Nanobody variants modelled against an archaeal CRM domain-containing protein

Target, a CRM domain-containing protein from Archaea: MMDKVVLGRLALDIPVSVQVGKNGISDALLKELGILLKKRKLIKVRLLRSFLGTSEKKETIEHLATVTQSQVVFARGNTFALYREKL

Starting nanobody (VHH): EVKLVESGGGLVQPGGSLRLSCAASGSGIHPIRMGWYRQTPGKQRDLVADIGLSGSTNYGDSVKGRFTISRDNTKNTVYLQMNSLKPEDTAVYYCYGRINAGTEYWGQGTQVTVSS

The two are predicted to dock like this:
Amino acid sequence: MMDKVVLGRLALDIPVSVQVGKNGISDALLKELGILLKKRKLIKVRLLRSFLGTSEKKETIEHLATVTQSQVVFARGNTFALYREKL
Amino acid sequence: EVKLVESGGGLVQPGGSLRLSCAASGSGIHPIRMGWYRQTPGKQRDLVADIGLSGSTNYGDSVKGRFTISRDNTKNTVYLQMNSLKPEDTAVYYCYGRINAGTEYWGQGTQVTVSS
Repeated sequence: MMDKVVLGRLALDIPVSVQVGKNGISDALLKELGILLKKRKLIKVRLLRSFLGTSEKKETIEHLATVTQSQVVFARGNTFALYREKL
Repeated sequence: EVKLVESGGGLVQPGGSLRLSCAASGSGIHPIRMGWYRQTPGKQRDLVADIGLSGSTNYGDSVKGRFTISRDNTKNTVYLQMNSLKPEDTAVYYCYGRINAGTEYWGQGTQVTVSS
């Protein structure tokens, strides 16, 4: 089991793999996140301005982690990283 | 395109209850906020309640403590339990859903009438 602090530091050095934009949160997006988490365990996601408009950023990040059965290990600005320990 | 399908409106006596529901269907898109506005003739739409993806809620001041909003993300459906209804709650209730920074969808509205 890897420490959240270590995972957060690792997330600084990986590229954004998924962007969330004007199409919002779709079934296709959730499927993509699940596939990437299964392959890589640690991924970085960016919320584009076309998606963001208000205070929903934190709630969106928490929701995406919950429905993909993953953990938020890094969040800075409009970018966050998800980690899935188990498949 | 997201379609919003409302149900549950009608006529009820003061002190009564109604349950509204609104389903977002036809797109596979999960609105980041869903909820209800209401409108009486000659007035602008007022927030009744809305709810986010993780259950964060906002309520209009006149309905706090009487109305409860809830959301089932597996069905993309929002529910409004309206208790202790008053004549001033009489209005057309519009479901809305927001999917991103600038795109909102609205239902056709359902009439709620509270009268003796």

The site comprised target loop Lys22–Ser26, nearby Asp27 and Leu30, a patch around Phe51, and a helix bearing Glu56, Glu59, Thr60 and His63. The binder's CDR1 lay along the loop, CDR2 met the helix, and CDR3 reached the patch. Numbering ran sequentially along each chain, without an antibody scheme. All structures and outcomes were computed predictions, not laboratory measurements. Each variant was built on, and compared with, the best design so far, termed the template.

The first mutation, p.Ala101Lys, replaced a CDR3 alanine that touched target Leu52 and formed backbone hydrogen bonds with Ser50 and Phe51. Bearing this substitution, the binder was predicted to bind more strongly and became the template. Lys101 kept the Phe51 bond, and binder Ile29 met target Ser26, but other contacts lapsed, leaving the gain unexplained.

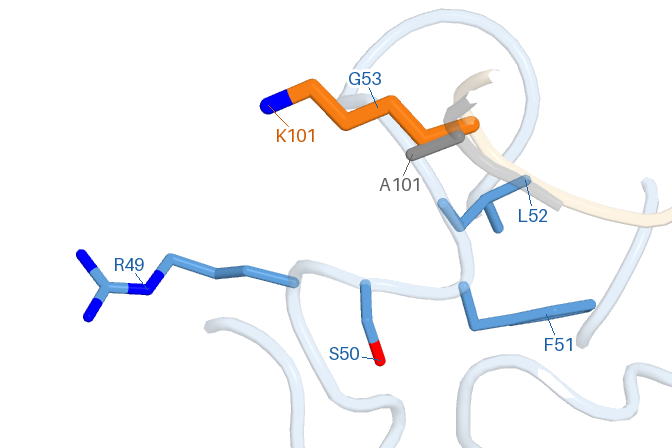
Mutation p.Ala101Lys (old side chain gray, new orange) beside target Ser50, Phe51 and Leu52 (blue). The close-ups each come from a single predicted structure, whose polar contacts are dashed; a bond that most other predictions lack is treated as absent in the text.

Next, p.His30Tyr and p.Lys101Asn were combined. Binder His30 had contacted target Ile25, Ser26, Asp27 and Leu30, and Lys101 had bonded to Phe51. Under this variant, the modelled interaction was strongly disfavoured. No reliable pose emerged, and neither mutation could be singled out.

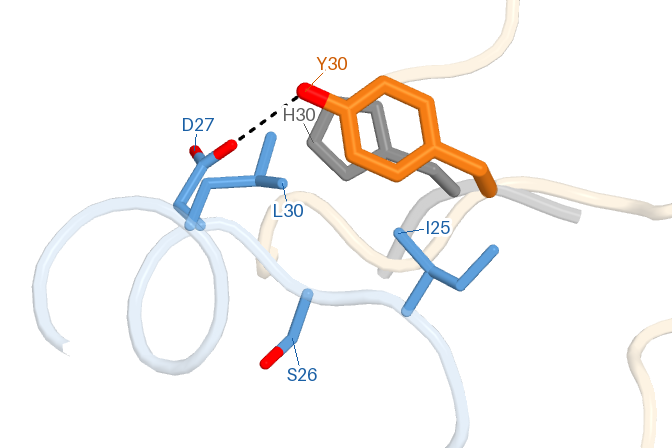
Mutation p.His30Tyr beside target Ile25, Ser26, Asp27 and Leu30.

In CDR2, p.Leu53Trp enlarged a leucine that rested against target Thr60 and His63 while its backbone bonded to Glu59. With tryptophan in place, predicted engagement was far worse. The indole hydrogen-bonded to His63 and reached Val67 but left Thr60, and binder positions 53 and 55 lost their Glu59 bonds. Its bulk probably displaced the loop.

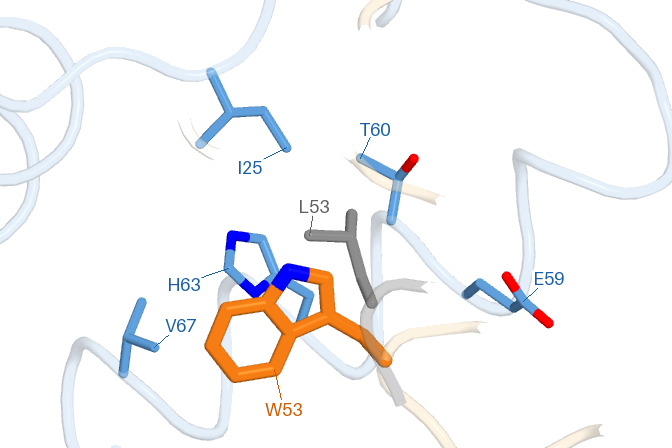
Mutation p.Leu53Trp beside target Glu59, Thr60, His63 and Val67.

Mutation p.Arg98Lys altered a CDR3 arginine salt-bridged to target Glu56. It brought essentially no computed gain or loss, and the template stood. Lysine found no stable partner, suggesting that the bridge contributed little.

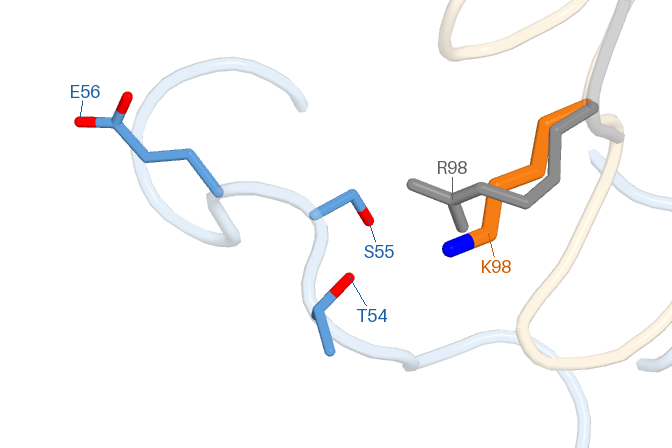
Mutation p.Arg98Lys beside target Thr54, Ser55 and Glu56.

Mutations p.Leu53Tyr and p.Ser54Tyr replaced neighbours that both hydrogen-bonded to target Glu59. Bearing both, the binder was predicted to bind much less strongly. Its placement was uncertain; two rings may have crowded the helix.

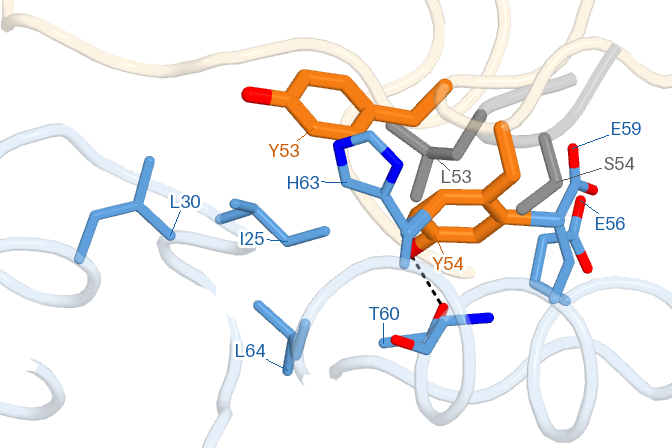
Mutations p.Leu53Tyr and p.Ser54Tyr beside target Glu59, Thr60 and His63.

Mutations p.His30Tyr, p.Gly55Ser and p.Asn100Ser spanned the three CDRs. Binder His30 had lain along target Ile25–Asp27, Gly55 had bonded to Glu59, and Asn100 had contacted Lys22 and Phe51. The modelled interaction was favoured, and this variant became the template. Tyr30 added packing against Asp27, while both serines preserved the earlier contacts. The larger ring plausibly helped, although its effect was not isolated. Its tolerance here pointed to Asn101 as the likelier liability in the earlier pairing.

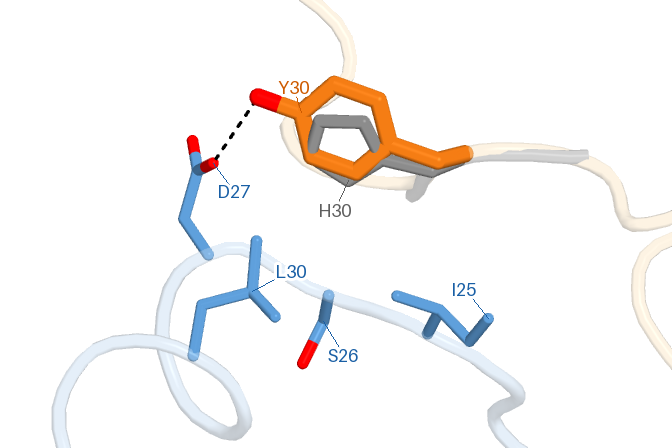
Mutation p.His30Tyr with target Ile25, Ser26, Asp27 and Leu30.

Then p.Ser54Arg replaced a serine contacting target Glu59, and p.Ser100Asn restored asparagine beside target Lys22 and Phe51. With both in place, predicted engagement improved, and both entered the template. Arg54 kept the backbone bond to Glu59, extended along His63 and Thr66, and hydrogen-bonded to His63; binder Leu53 also reached target Ile25. Contacts at position 100 were unchanged. A long cation probably suited this acidic helix, though the reversion may have contributed.

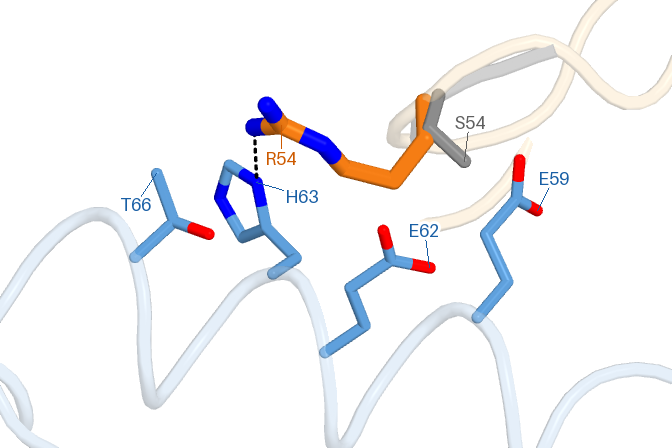
Mutation p.Ser54Arg beside target Glu59, Glu62, His63 and Thr66.

Mutation p.Tyr30Gly removed the ring covering target Ile25, Ser26, Asp27 and Leu30. The variant was dropped, its predicted binding far worse. Gly30 held no lasting contact, binder Ile29 took over the Ile25 backbone bond, and binder Gly28 lost its bond to Asp27. The side chain had apparently kept CDR1 in register.

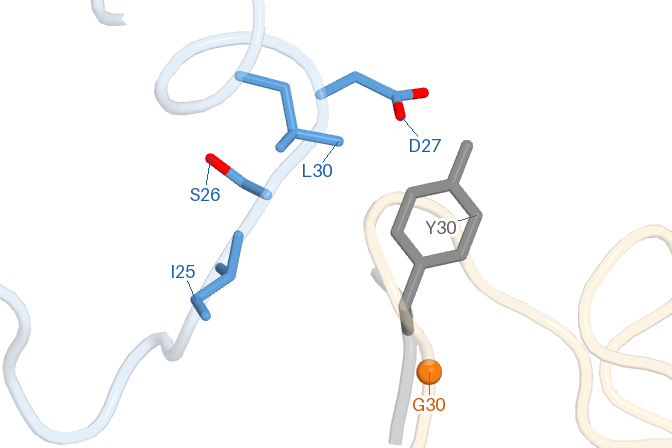
Mutation p.Tyr30Gly beside target Ile25, Ser26, Asp27 and Leu30.

Mutation p.Leu53His changed the leucine lying among target Ile25, Thr60 and His63. Bearing histidine, the binder was predicted to bind less strongly. His53 hydrogen-bonded to target His63 but lost Thr60 and the Glu59 bond, suggesting that a flat, polar ring fitted less well than leucine.

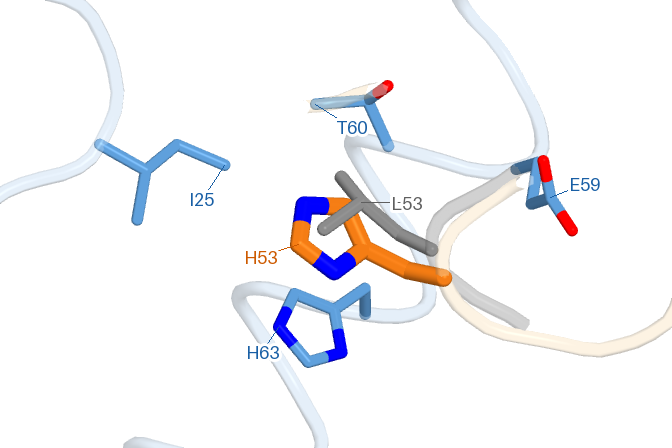
Mutation p.Leu53His beside target Ile25, Glu59, Thr60 and His63.

Mutations p.Tyr30Glu, p.Leu53Tyr and p.Arg98Asn altered residues contacting target Asp27, His63 and Glu56, respectively. The computed interaction was heavily disfavoured, with no dependable pose. Repulsion from Asp27 and crowding at position 53 were possible causes.

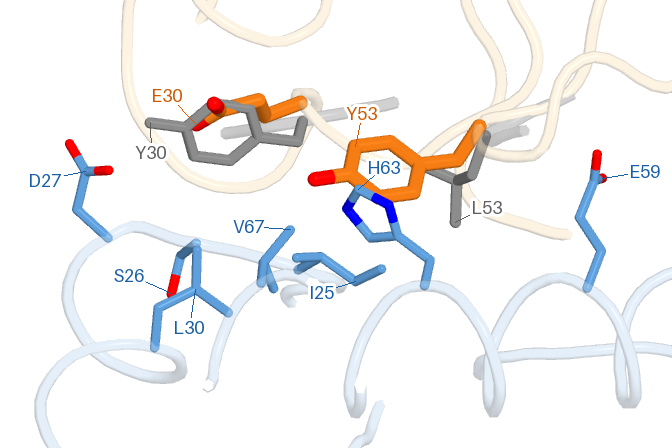
Mutations p.Tyr30Glu and p.Leu53Tyr, overlaid on the template pose, near target Asp27 and His63.

Mutation p.Arg54Tyr replaced the arginine along target Glu59, His63 and Thr66, while p.Ile99Glu changed a residue grazing target Lys22–Gly24 and Phe51. With these in place, predicted engagement was far poorer. The pose was unresolved, but removing a cation and adding an anion may have suited this acidic site badly.

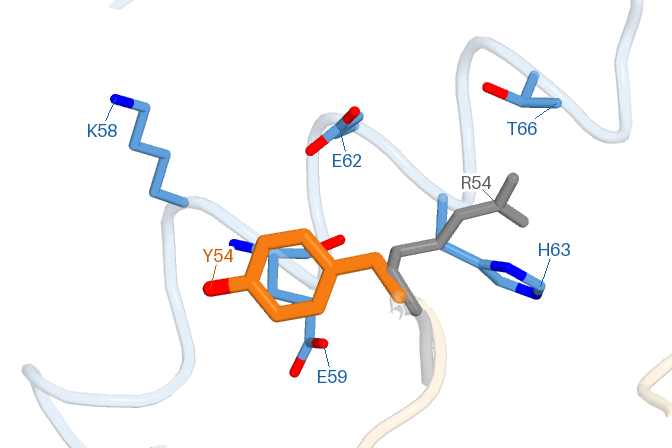
Mutation p.Arg54Tyr, overlaid on the template pose, near target Glu59, His63 and Thr66.

Mutations p.Ile29Val, p.Leu53Ala and p.Arg54Gly shortened one residue skimming the target loop and two lying against His63. Predicted binding was worse, and the variant was discarded. Val29 stayed peripheral. Backbone bonds to Glu59 survived, but contact with Thr60 and Thr66 disappeared, suggesting that side-chain packing mattered too.

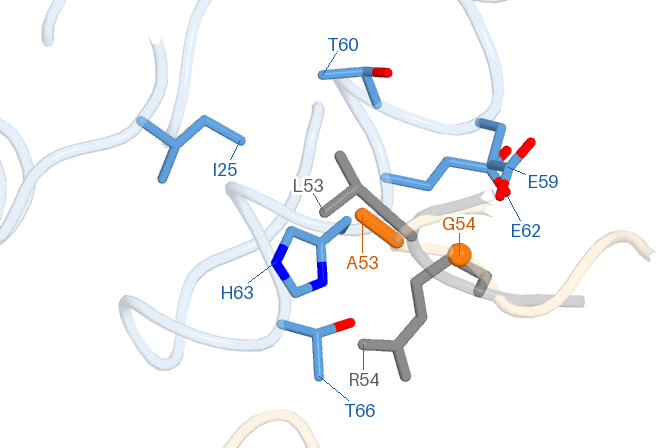
Mutations p.Leu53Ala and p.Arg54Gly beside target Glu59, Thr60, His63 and Thr66.

Mutations p.Ile32Asp, p.Arg33Leu and p.Ser56Thr came together. Binder Ile32 had leaned on target Phe51, Arg33 had brushed Glu56 and Glu59, and the Ser56 backbone had bonded to Glu59. This binder was expected to bind far less strongly and could not be placed reliably. A carboxylate against Phe51 was one plausible cost.

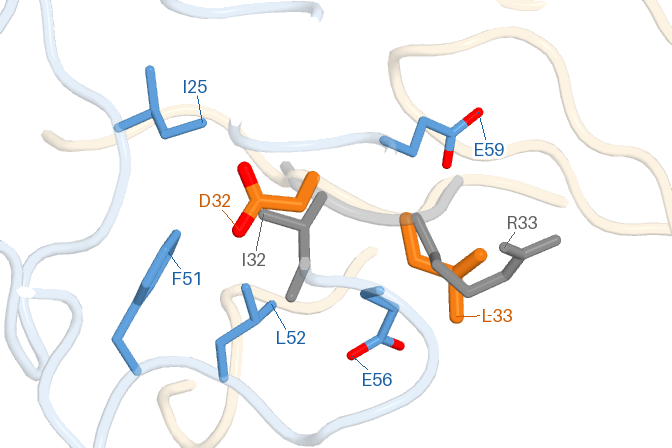
Mutations p.Ile32Asp and p.Arg33Leu, overlaid on the template pose, near target Phe51, Glu56 and Glu59.

Mutations p.Gly28Lys, p.Ile29Leu and p.Ser56Phe changed, respectively, a backbone partner of target Asp27, a marginal loop contact and a backbone partner of Glu59. The modelled interaction was disfavoured. Both bonds persisted, and Lys28 and Leu29 added packing against target Asp27 and Ser26, so the contacts did not explain the decline.

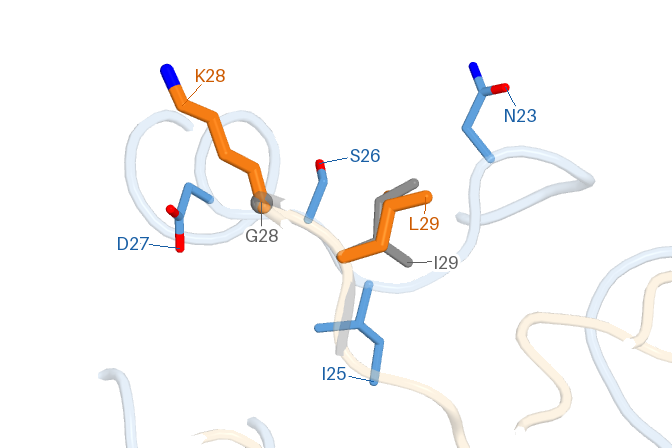
Mutations p.Gly28Lys and p.Ile29Leu beside target Ile25, Ser26 and Asp27.

Mutations p.Leu53Ser and p.Ile99Tyr replaced the leucine against target Ile25, Thr60 and His63 and the isoleucine grazing Phe51. Predicted engagement fell far below the template's, and no pose was trustworthy. Lost hydrophobic packing or added CDR3 bulk could have been responsible.

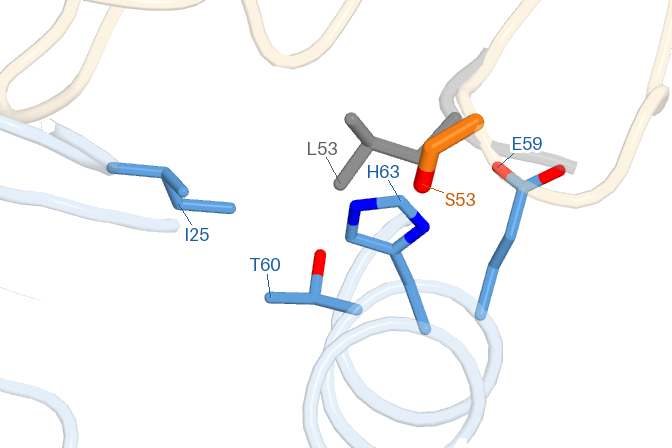
Mutation p.Leu53Ser, overlaid on the template pose, near target Ile25, Thr60 and His63.

Mutations p.Tyr30Arg, p.Leu53Met and p.Arg54Ser changed residues whose target partners included Asp27, Thr60 and Thr66, respectively. The variant was set aside, with much weaker predicted binding. Those contacts all vanished, and a new hydrogen bond from Arg30 to target His63 apparently could not compensate.

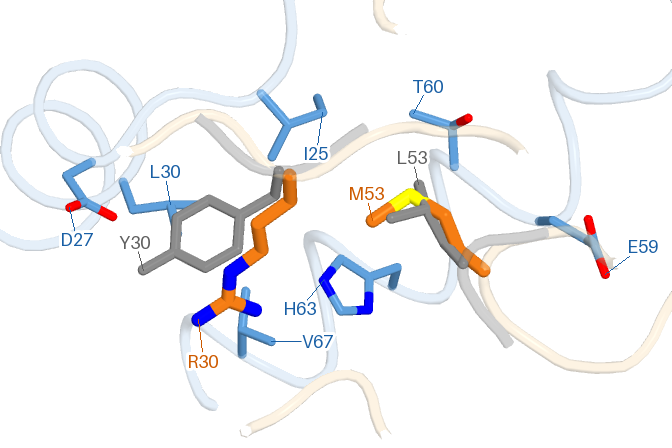
Mutations p.Tyr30Arg and p.Leu53Met beside target Ile25, Asp27, Thr60 and His63.

Mutations p.Leu53Val and p.Ile99Leu conservatively exchanged the residue against target Thr60 and His63 and the one skirting Lys22–Gly24. Bearing them, the binder was predicted to bind much more weakly. No pose was well defined, but the result hinted that shape mattered beyond hydrophobicity.

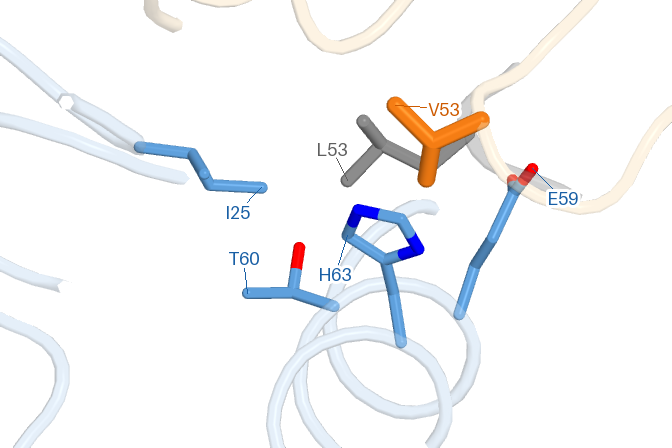
Mutation p.Leu53Val, overlaid on the template pose, near target Ile25, Thr60 and His63.

Mutation p.Asn100Arg lengthened a residue that touched target Lys22 and Phe51 and hydrogen-bonded to the Lys22 backbone. The computed interaction was strongly disfavoured. Arginine kept these contacts, but binder Lys101 lost a backbone bond to target Ser50, and binder Arg54 switched its hydrogen bond from His63 to Thr66. Extra bulk or positive charge near Lys22 may have strained the fit.

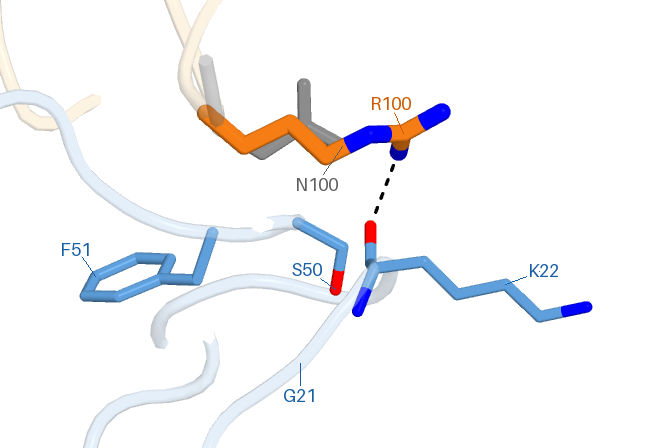
Mutation p.Asn100Arg beside target Lys22, Ser50 and Phe51.

Mutations p.Ile32Arg and p.Lys101Ile replaced the isoleucine against target Phe51 and the lysine backbone-bonded to Ser50 and Phe51. With both in place, predicted engagement was far worse, without a credible pose. Charge beside Phe51 or a disturbed backbone pairing could have contributed.

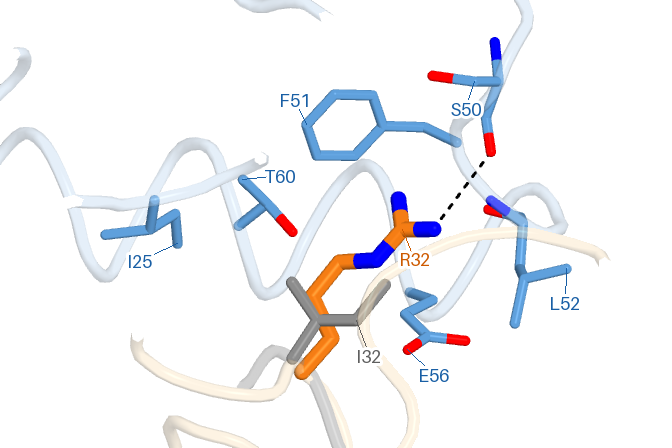
Mutation p.Ile32Arg beside target Ile25, Phe51 and Leu52.

The best design carried p.His30Tyr, p.Ser54Arg, p.Gly55Ser and p.Ala101Lys. It was predicted to bind far better than the starting nanobody, through a confidently modelled interface that also placed framework Asn73 against target His63.

Final design: EVKLVESGGGLVQPGGSLRLSCAASGSGIYPIRMGWYRQTPGKQRDLVADIGLRSSTNYGDSVKGRFTISRDNTKNTVYLQMNSLKPEDTAVYYCYGRINKGTEYWGQGTQVTVSS

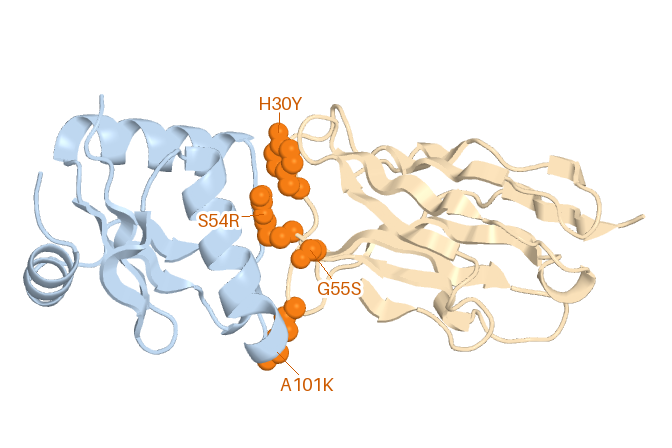
The final complex, with target pale blue, binder pale orange and side chains differing from the start as orange spheres.

Overall, the predictions favoured a binder that hydrogen-bonded through its backbone in three places: positions 28 and 30 to target Asp27 and Ile25, positions 53–56 to Glu59, and position 101 to Ser50 and Phe51. Around these bonds, they favoured an aromatic ring at binder position 30 and leucine at 53, where every variant carrying a replacement fared worse. They also favoured lysine at 101, a compact polar residue at 100 and, on evidence from combined mutations only, arginine at 54 and hydrophobic isoleucine at 32. Position 98 accepted either arginine or lysine. The clearest things to avoid were glycine at 30, tryptophan or histidine at 53 and arginine at 100, with charge at 32 and tyrosine at 54 also suspect.